The target is a bacterial polymerase nucleotidyl transferase domain-containing protein.

Target sequence: MVEKKIKRIIQKFVAILLDKGVRIEQVILYGSYASGNINPYSDIDIAIISPDFGNDKFEESKLLLQTAWRVDPRLQPVPISSESFAKNSWIPLFHQIKEYGIEIKAA

Starting minibinder: HETPAEAIRKLHNAGKTKRARILALVIFMDPDNPSDEQKRLVIRLSALLDELLALQEGGEVDAANRVREQVMPVIDRLFAIKQAQ

Backbone model:
Amino acid sequence: MVEKKIKRIIQKFVAILLDKGVRIEQVILYGSYASGNINPYSDIDIAIISPDFGNDKFEESKLLLQTAWRVDPRLQPVPISSESFAKNSWIPLFHQIKEYGIEIKAA
Amino acid sequence: HETPAEAIRKLHNAGKTKRARILALVIFMDPDNPSDEQKRLVIRLSALLDELLALQEGGEVDAANRVREQVMPVIDRLFAIKQAQ
Repeated sequence: MVEKKIKRIIQKFVAILLDKGVRIEQVILYGSYASGNINPYSDIDIAIISPDFGNDKFEESKLLLQTAWRVDPRLQPVPISSESFAKNSWIPLFHQIKEYGIEIKAA
Repeated sequence: HETPAEAIRKLHNAGKTKRARILALVIFMDPDNPSDEQKRLVIRLSALLDELLALQEGGEVDAANRVREQVMPVIDRLFAIKQAQ
């Protein structure tokens, strides 16, 4: 179960990305807030799955971090291409997200 | 014009492990037709960075420093493979 405050923070971040023209297929919360192992310094780890990611991963990461800073400094977003997420389950981070992540629906 | 390798090394050397981890994993998560070596190195990198974060959060300074020293050789090898492609 994800707290309503955390869900709203994530939805606000997603809304800004949508306004920037990023197509978003999935938003998946993982890490401490998904497991419930939360302390005051825990990051809000979120994966953003998009067909628009994968071409310039460095710049994509910078875009997400800059946007997250405007919303909540605890946000730690990861840009993931839709194609890579579908086919590269061998990647430990993708496995963690798929097995233990909680999908967040856009508002 | 900072390269991804320079950015990762800079963040890692500054002790900004969470930011270095995210950037490194994003850069290496999507190789086309990865070799067995690339897969092993990505898996090893993920494990090292997870361990480093846990040790740092636990205040295990000496153990964290030993793990930290193992990270950049893996990243350097991954960049070398990527540049050869």

Every structure and binding effect here was computed, not measured.

## Step 1: L25F and P34R

With L25F and P34R, the binder ranked below the starting design, the current lead, in predicted binding. The binder's Leu25, in helix 2, had made no steady target contact, while its loop residue Pro34 had rested against the target's Trp90. The variant could not be placed reliably. Trading a rigid ring for a flexible, charged chain may have loosened the loop, though either replacement could have been responsible.

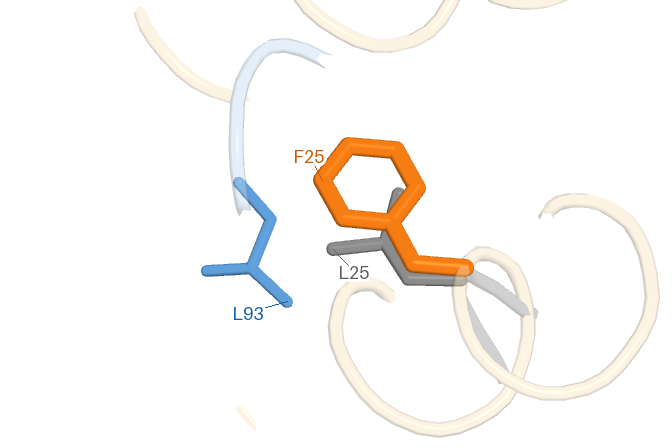
L25F near the target's Leu93, with the old side chain in gray, the new one in orange and the target's residues in blue. Each close-up shows one of several predicted models, with close polar atoms joined by dashes; the text counts only contacts that most of the models share.

## Step 2: L23I and P34V

Together, L23I and P34V seemed to diminish predicted affinity sharply. The binder's Leu23, in helix 2, had touched the target's Phe58, and its Pro34 had met the target's Trp90. Both replacements stayed hydrophobic, yet the binding geometry became uncertain. Isoleucine and valine branch close to the backbone, so shape may have mattered more than oiliness.

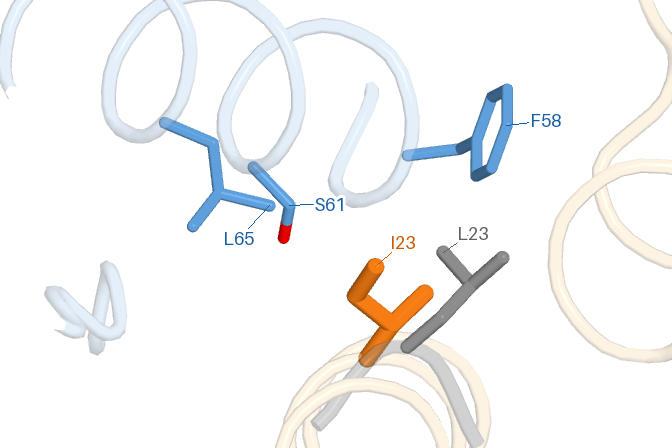
L23I beside the target's Phe58, Ser61 and Leu65.

## Step 3: K18L and I27V

With K18L and I27V, the binder's modelled affinity fell. In its helix 2, Lys18 had formed a salt bridge with the target's Asp43, and Ile27 had lain against the target's Lys57 and Phe58, with a backbone hydrogen bond to Lys57. No dependable complex emerged. Leucine cannot form a salt bridge and valine offers less surface, so both were plausible costs.

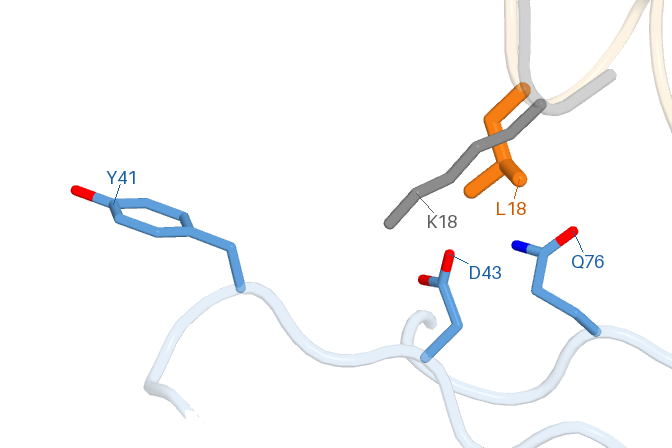
K18L near the target's Tyr41, Asp43 and Gln76.

## Step 4: I27T and M29F

Computed affinity following I27T and M29F decreased relative to the current lead. Threonine put a smaller, polar group where the binder's Ile27 had met the target's Lys57 and Phe58. In the binder's adjoining loop, a stiff ring replaced the pliable Met29, which had touched the target's Ile91 and Phe94. The variant's position was unresolved, leaving both lost hydrophobic contact and crowding as possibilities.

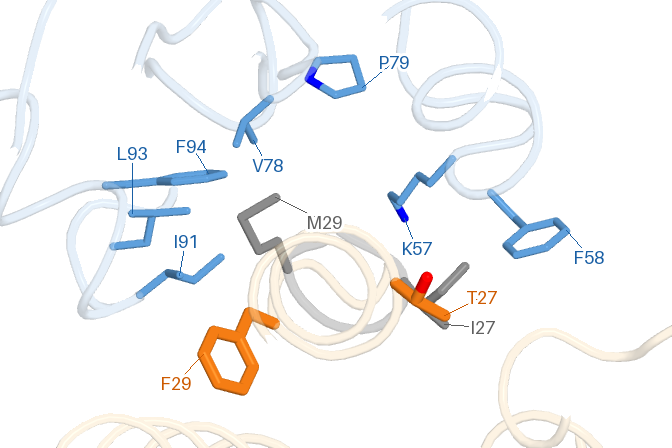
I27T and M29F among the target's Lys57, Phe58, Ile91 and Phe94.

## Step 5: K39R and I43V

When K39R and I43V were made, predicted binding stayed about level, and the current lead stood. In the binder's helix 3, Arg39 leaned on the target's Trp90 as lysine had, while Val43 kept isoleucine's contact with the target's Pro92 and also reached Trp90. The binder's Asp30 picked up a contact with the target's Lys57. Similar side chains apparently did similar jobs.

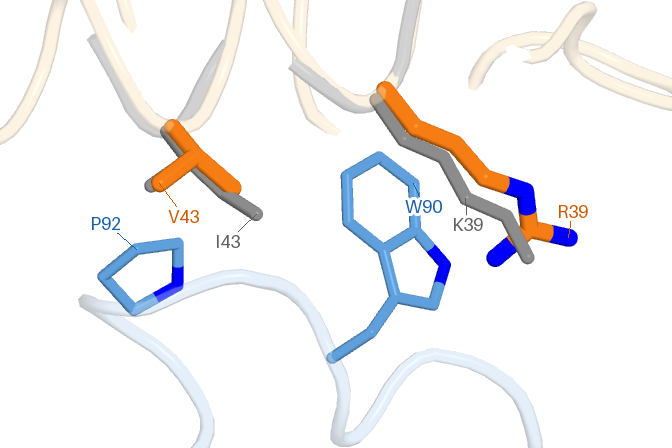
K39R and I43V beside the target's Trp90 and Pro92.

## Step 6: P4F and P31V

Let's talk about P4F and P31V. They hurt predicted binding badly. The binder's Pro4, in helix 1, had sat against the target's Phe58, and its loop residue Pro31 against the target's Trp90. Proline both restrains the backbone and stacks well on aromatic rings. Losing either role might explain why no trustworthy arrangement was found.

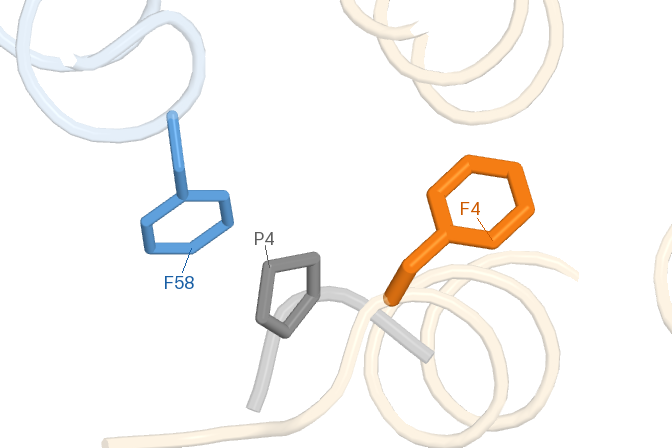
P4F next to the target's Phe58.

## Step 7: L23Y and K39E

With L23Y and K39E, the binder ranked far below the current lead in predicted binding, and its placement was doubtful. Tyrosine may have been too bulky where the binder's Leu23 had met the target's Phe58. Glutamate shortened the binder's side chain at 39 and reversed its charge beside the target's Trp90, whose ring can interact favorably with cations. The two effects could not be separated.

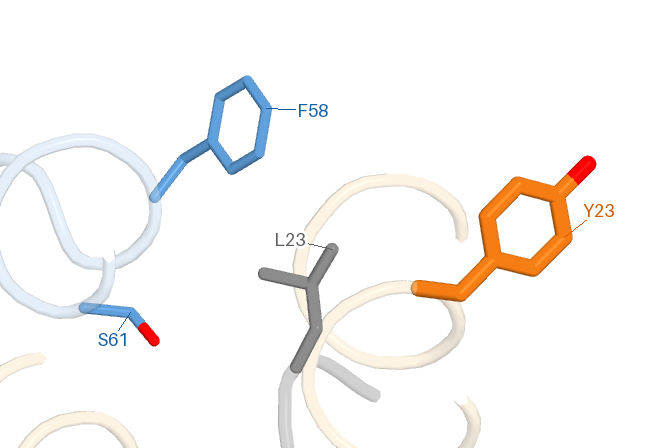
L23Y near the target's Phe58 and Ser61, with the variant laid onto the earlier design's pose.

## Step 8: A7P

A7P seemed to diminish modelled affinity. Pro7, in the binder's helix 1, still touched the target's Phe58 as alanine had. However, the binder's Pro4 lost that same ring, and its Met29 lost the target's Phe94. Proline lacks the backbone hydrogen that helps hold a helix together, so a distortion probably spread to other contacts.

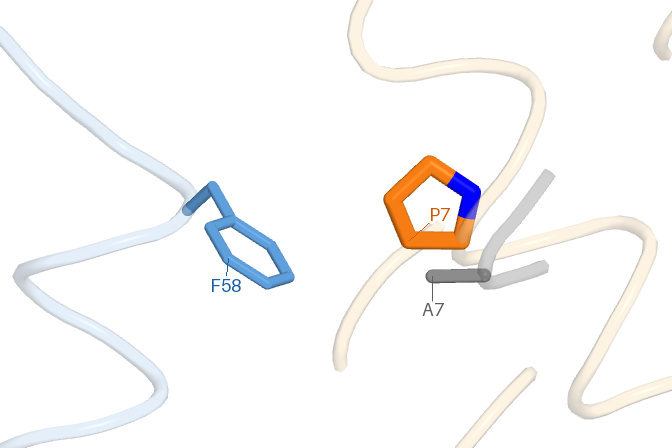
A7P against the target's Phe58.

## Step 9: D30I and V42P

With D30I and V42P, computed affinity fell steeply. The binder's loop residue Asp30 had hydrogen-bonded to the target's Ser84 and Asn88, which an isoleucine side chain cannot do. The binder's Val42 had touched the target's Trp90 from within helix 3, where proline risked a kink. Without a credible model of the complex, both remained suspects.

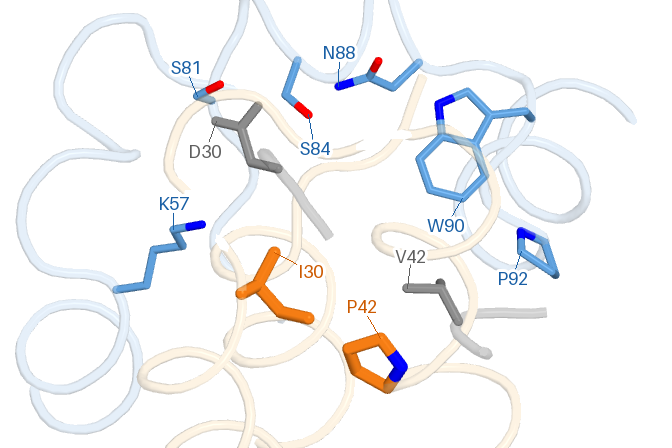
D30I and V42P near the target's Ser84, Asn88 and Trp90, with the variant laid onto the earlier design's pose.

## Step 10: V42I

Predicted affinity following V42I was roughly maintained, and the current lead stayed in place. The binder's Ile42 met the target's Trp90 just as valine had. There was apparently room for the extra carbon, but it found no new partner.

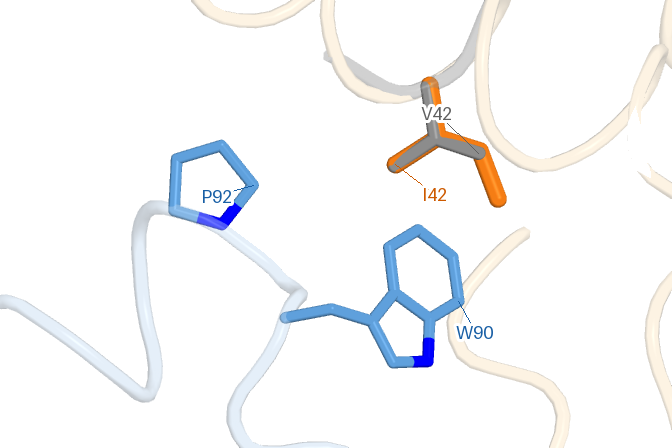
V42I beside the target's Trp90 and Pro92.

## Step 11: P34L

When P34L was made, modelled binding went down a long way. The binder's Pro34 had lain against the target's Trp90, and with leucine there the complex could not be modelled with confidence. This replacement came alone, so hydrophobicity was evidently not enough at this position. Proline's compact ring or its grip on the loop probably mattered.

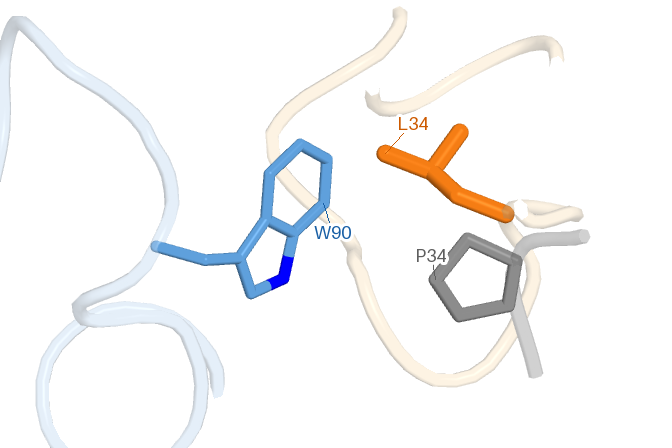
P34L near the target's Trp90, with the variant laid onto the earlier design's pose.

## Step 12: K18R and S46V

Let's talk about K18R and S46V. They weakened predicted binding and left the docking uncertain. Arginine kept the charge with which the binder's Lys18 had paired with the target's Asp43, but changed its shape. Valine added bulk in the binder's helix 3, where little Ser46 had touched the target's Pro92. Either could have disturbed the fit.

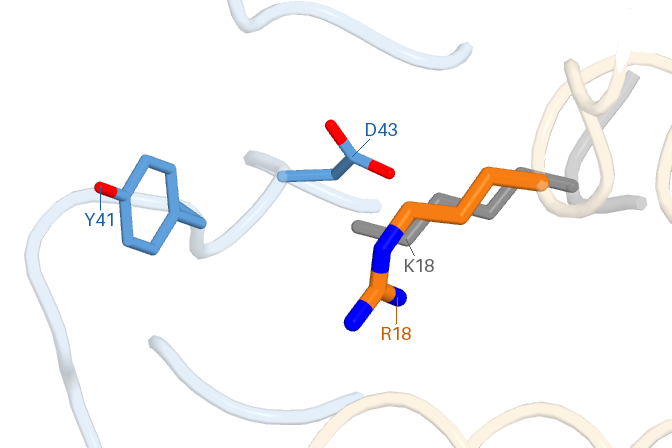
K18R near the target's Tyr41 and Asp43.

## Step 13: Q56E

With Q56E, the binder ranked above the current lead in predicted binding, and took its place. Neither glutamine nor glutamate at this position in the binder's helix 3 touched the target steadily, so contacts did not explain the gain. An effect on the helix or on overall charge was conceivable.

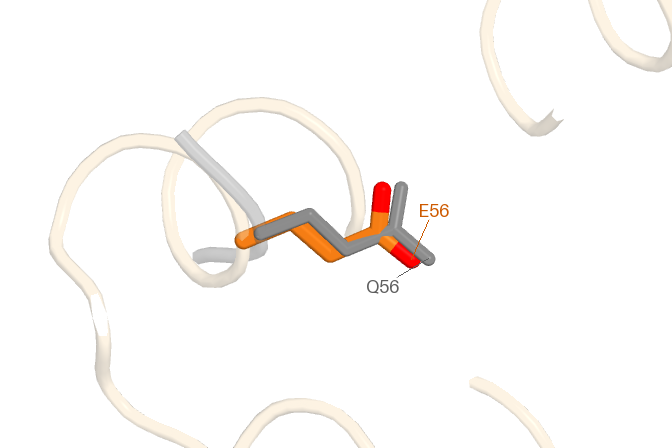
Q56E, with no target residue close enough to be drawn.

## Step 14: P34W

P34W, made on the Glu56 design, seemed to diminish computed affinity greatly. The binder's Trp34 still reached the target's Trp90, but its Asp30 lost the hydrogen bond to the target's Ser84, and its Ile43 left the target's Pro92. The binder's Lys82 also came near the target's Lys57, a like charge. The large ring probably displaced its neighbors. Every substitute tried for Pro34 had fared worse, consistent with a need for proline's shape and rigidity.

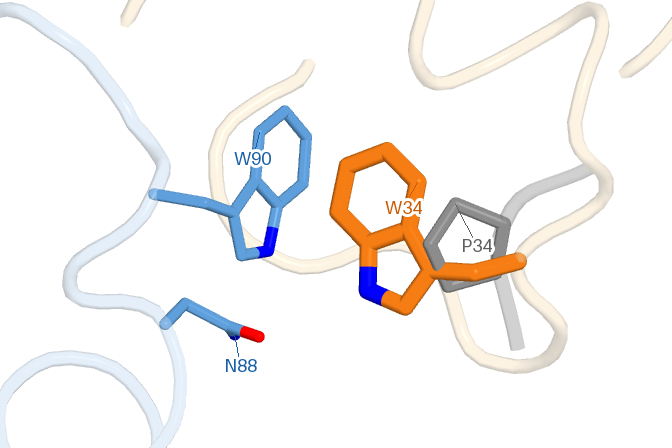
P34W beside the target's Asn88 and Trp90.

## Step 15: M29S and L49F

With M29S and L49F, predicted affinity rose substantially, and both joined Glu56 in the current lead. The binder's Met29 had touched the target's Ile91, Leu93 and Phe94. Ser29 kept only Phe94 of these, but made a backbone hydrogen bond to the target's Ser84, while the binder's Asp30 lost its own bond to that serine. Position 49, in the binder's helix 3, had no steady target contact before or after. A smaller residue may have let the loop settle, or phenylalanine may have firmed up the fold. Neither was tested alone.

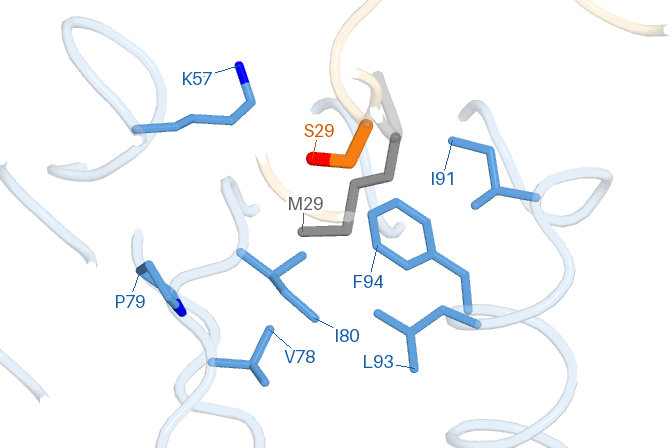
M29S among the target's Ile91, Leu93 and Phe94.

## Step 16: V26H and I27Y

Modelled affinity following V26H and I27Y decreased against the current lead. In the binder's helix 2, His26 kept valine's contacts with the target's Lys57, Val78 and Pro79, and added a hydrogen bond to the Pro79 backbone. Tyr27 met the target's Phe58, whereas Ile27 had only grazed the target's Lys57 in the lead.

The binder's Arg19, Arg21 and Ile22 also gained a salt bridge, a hydrogen bond and a packing contact, with the target's Asp43, Gln96 and Tyr30 respectively. But the binder's Ser29 lost its bond to the target's Ser84, and its Asp30 and Ile43 left the target's Lys57 and Trp90. The larger rings may have tilted the binder, gaining contacts along helix 2 at the expense of the loop and helix 3.

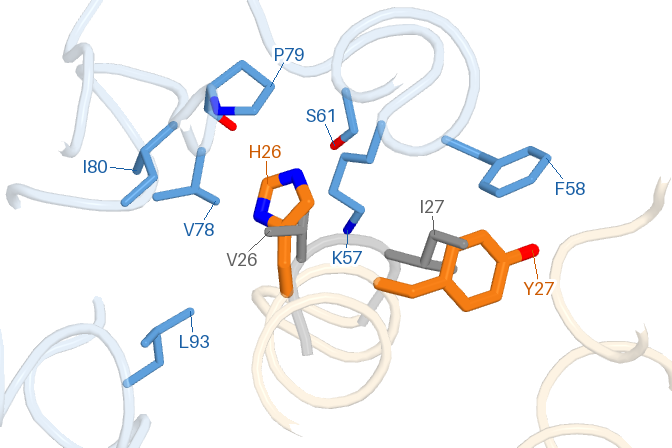
V26H and I27Y among the target's Lys57, Phe58, Val78 and Pro79.

## Step 17: L25N and D32P

When L25N and D32P were made, predicted binding went up, and both were kept. The binder's Leu25 had by now come to touch the target's Leu93, and Asn25 preserved that contact. Position 32, in the binder's loop, had no steady target partner as either residue. The contacts offered no explanation, although proline may have stiffened the loop.

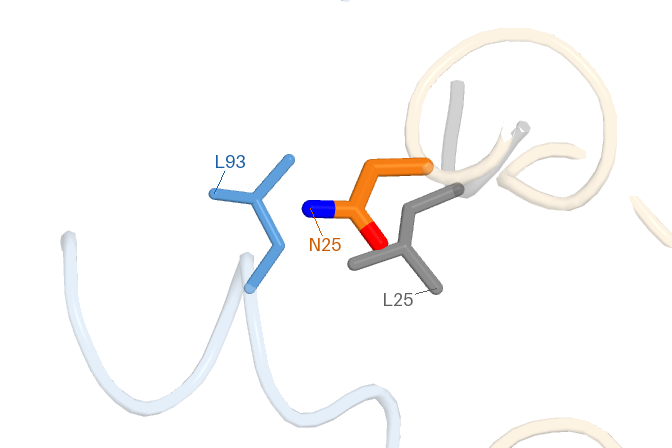
L25N beside the target's Leu93.

That last design was the best overall, carrying L25N, M29S, D32P, L49F and Q56E. Its predicted binding was far better than at the start, and its interface was modelled with confidence.

Final sequence: HETPAEAIRKLHNAGKTKRARILANVIFSDPPNPSDEQKRLVIRLSALFDELLALEEGGEVDAANRVREQVMPVIDRLFAIKQAQ

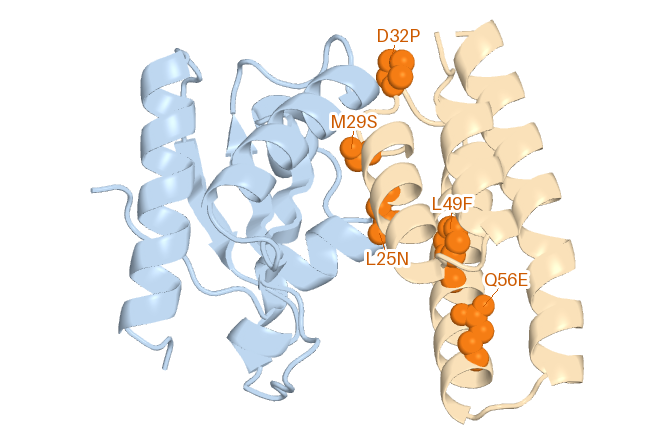
The final complex, with the target in pale blue, the binder in pale orange and side chains that differ from the start as orange spheres.

So what did this target want? The predictions favored close, mostly nonpolar cover for two of its aromatic rings. The target's Phe58 was met by the binder's Pro4, Ala7, Leu23 and Ile27. Its Trp90 and nearby Pro92 were covered by the binder's Pro31, Pro34, Lys39, Val42, Ile43 and small Ser46. Pro34 had the clearest case for being kept, while arginine at 39 with valine at 43, or isoleucine at 42, was tolerated.

Elsewhere, the favored binder offered Lys18 to the target's Asp43 and a compact Val26 to its Lys57, Val78 and Pro79. The binder's small Ser29 bonded through the backbone to the target's Ser84, with Asp30 alongside, and its Asn25 touched the target's Leu93. Glu56 helped from outside the interface, while Phe49 and Pro32 arrived only in pairs.

The predictions argued against replacing Pro34, putting proline inside the contacting helices, and adding large rings at positions already touching the target. Most of that evidence came from paired replacements, so it spoke more firmly about combinations than about single residues.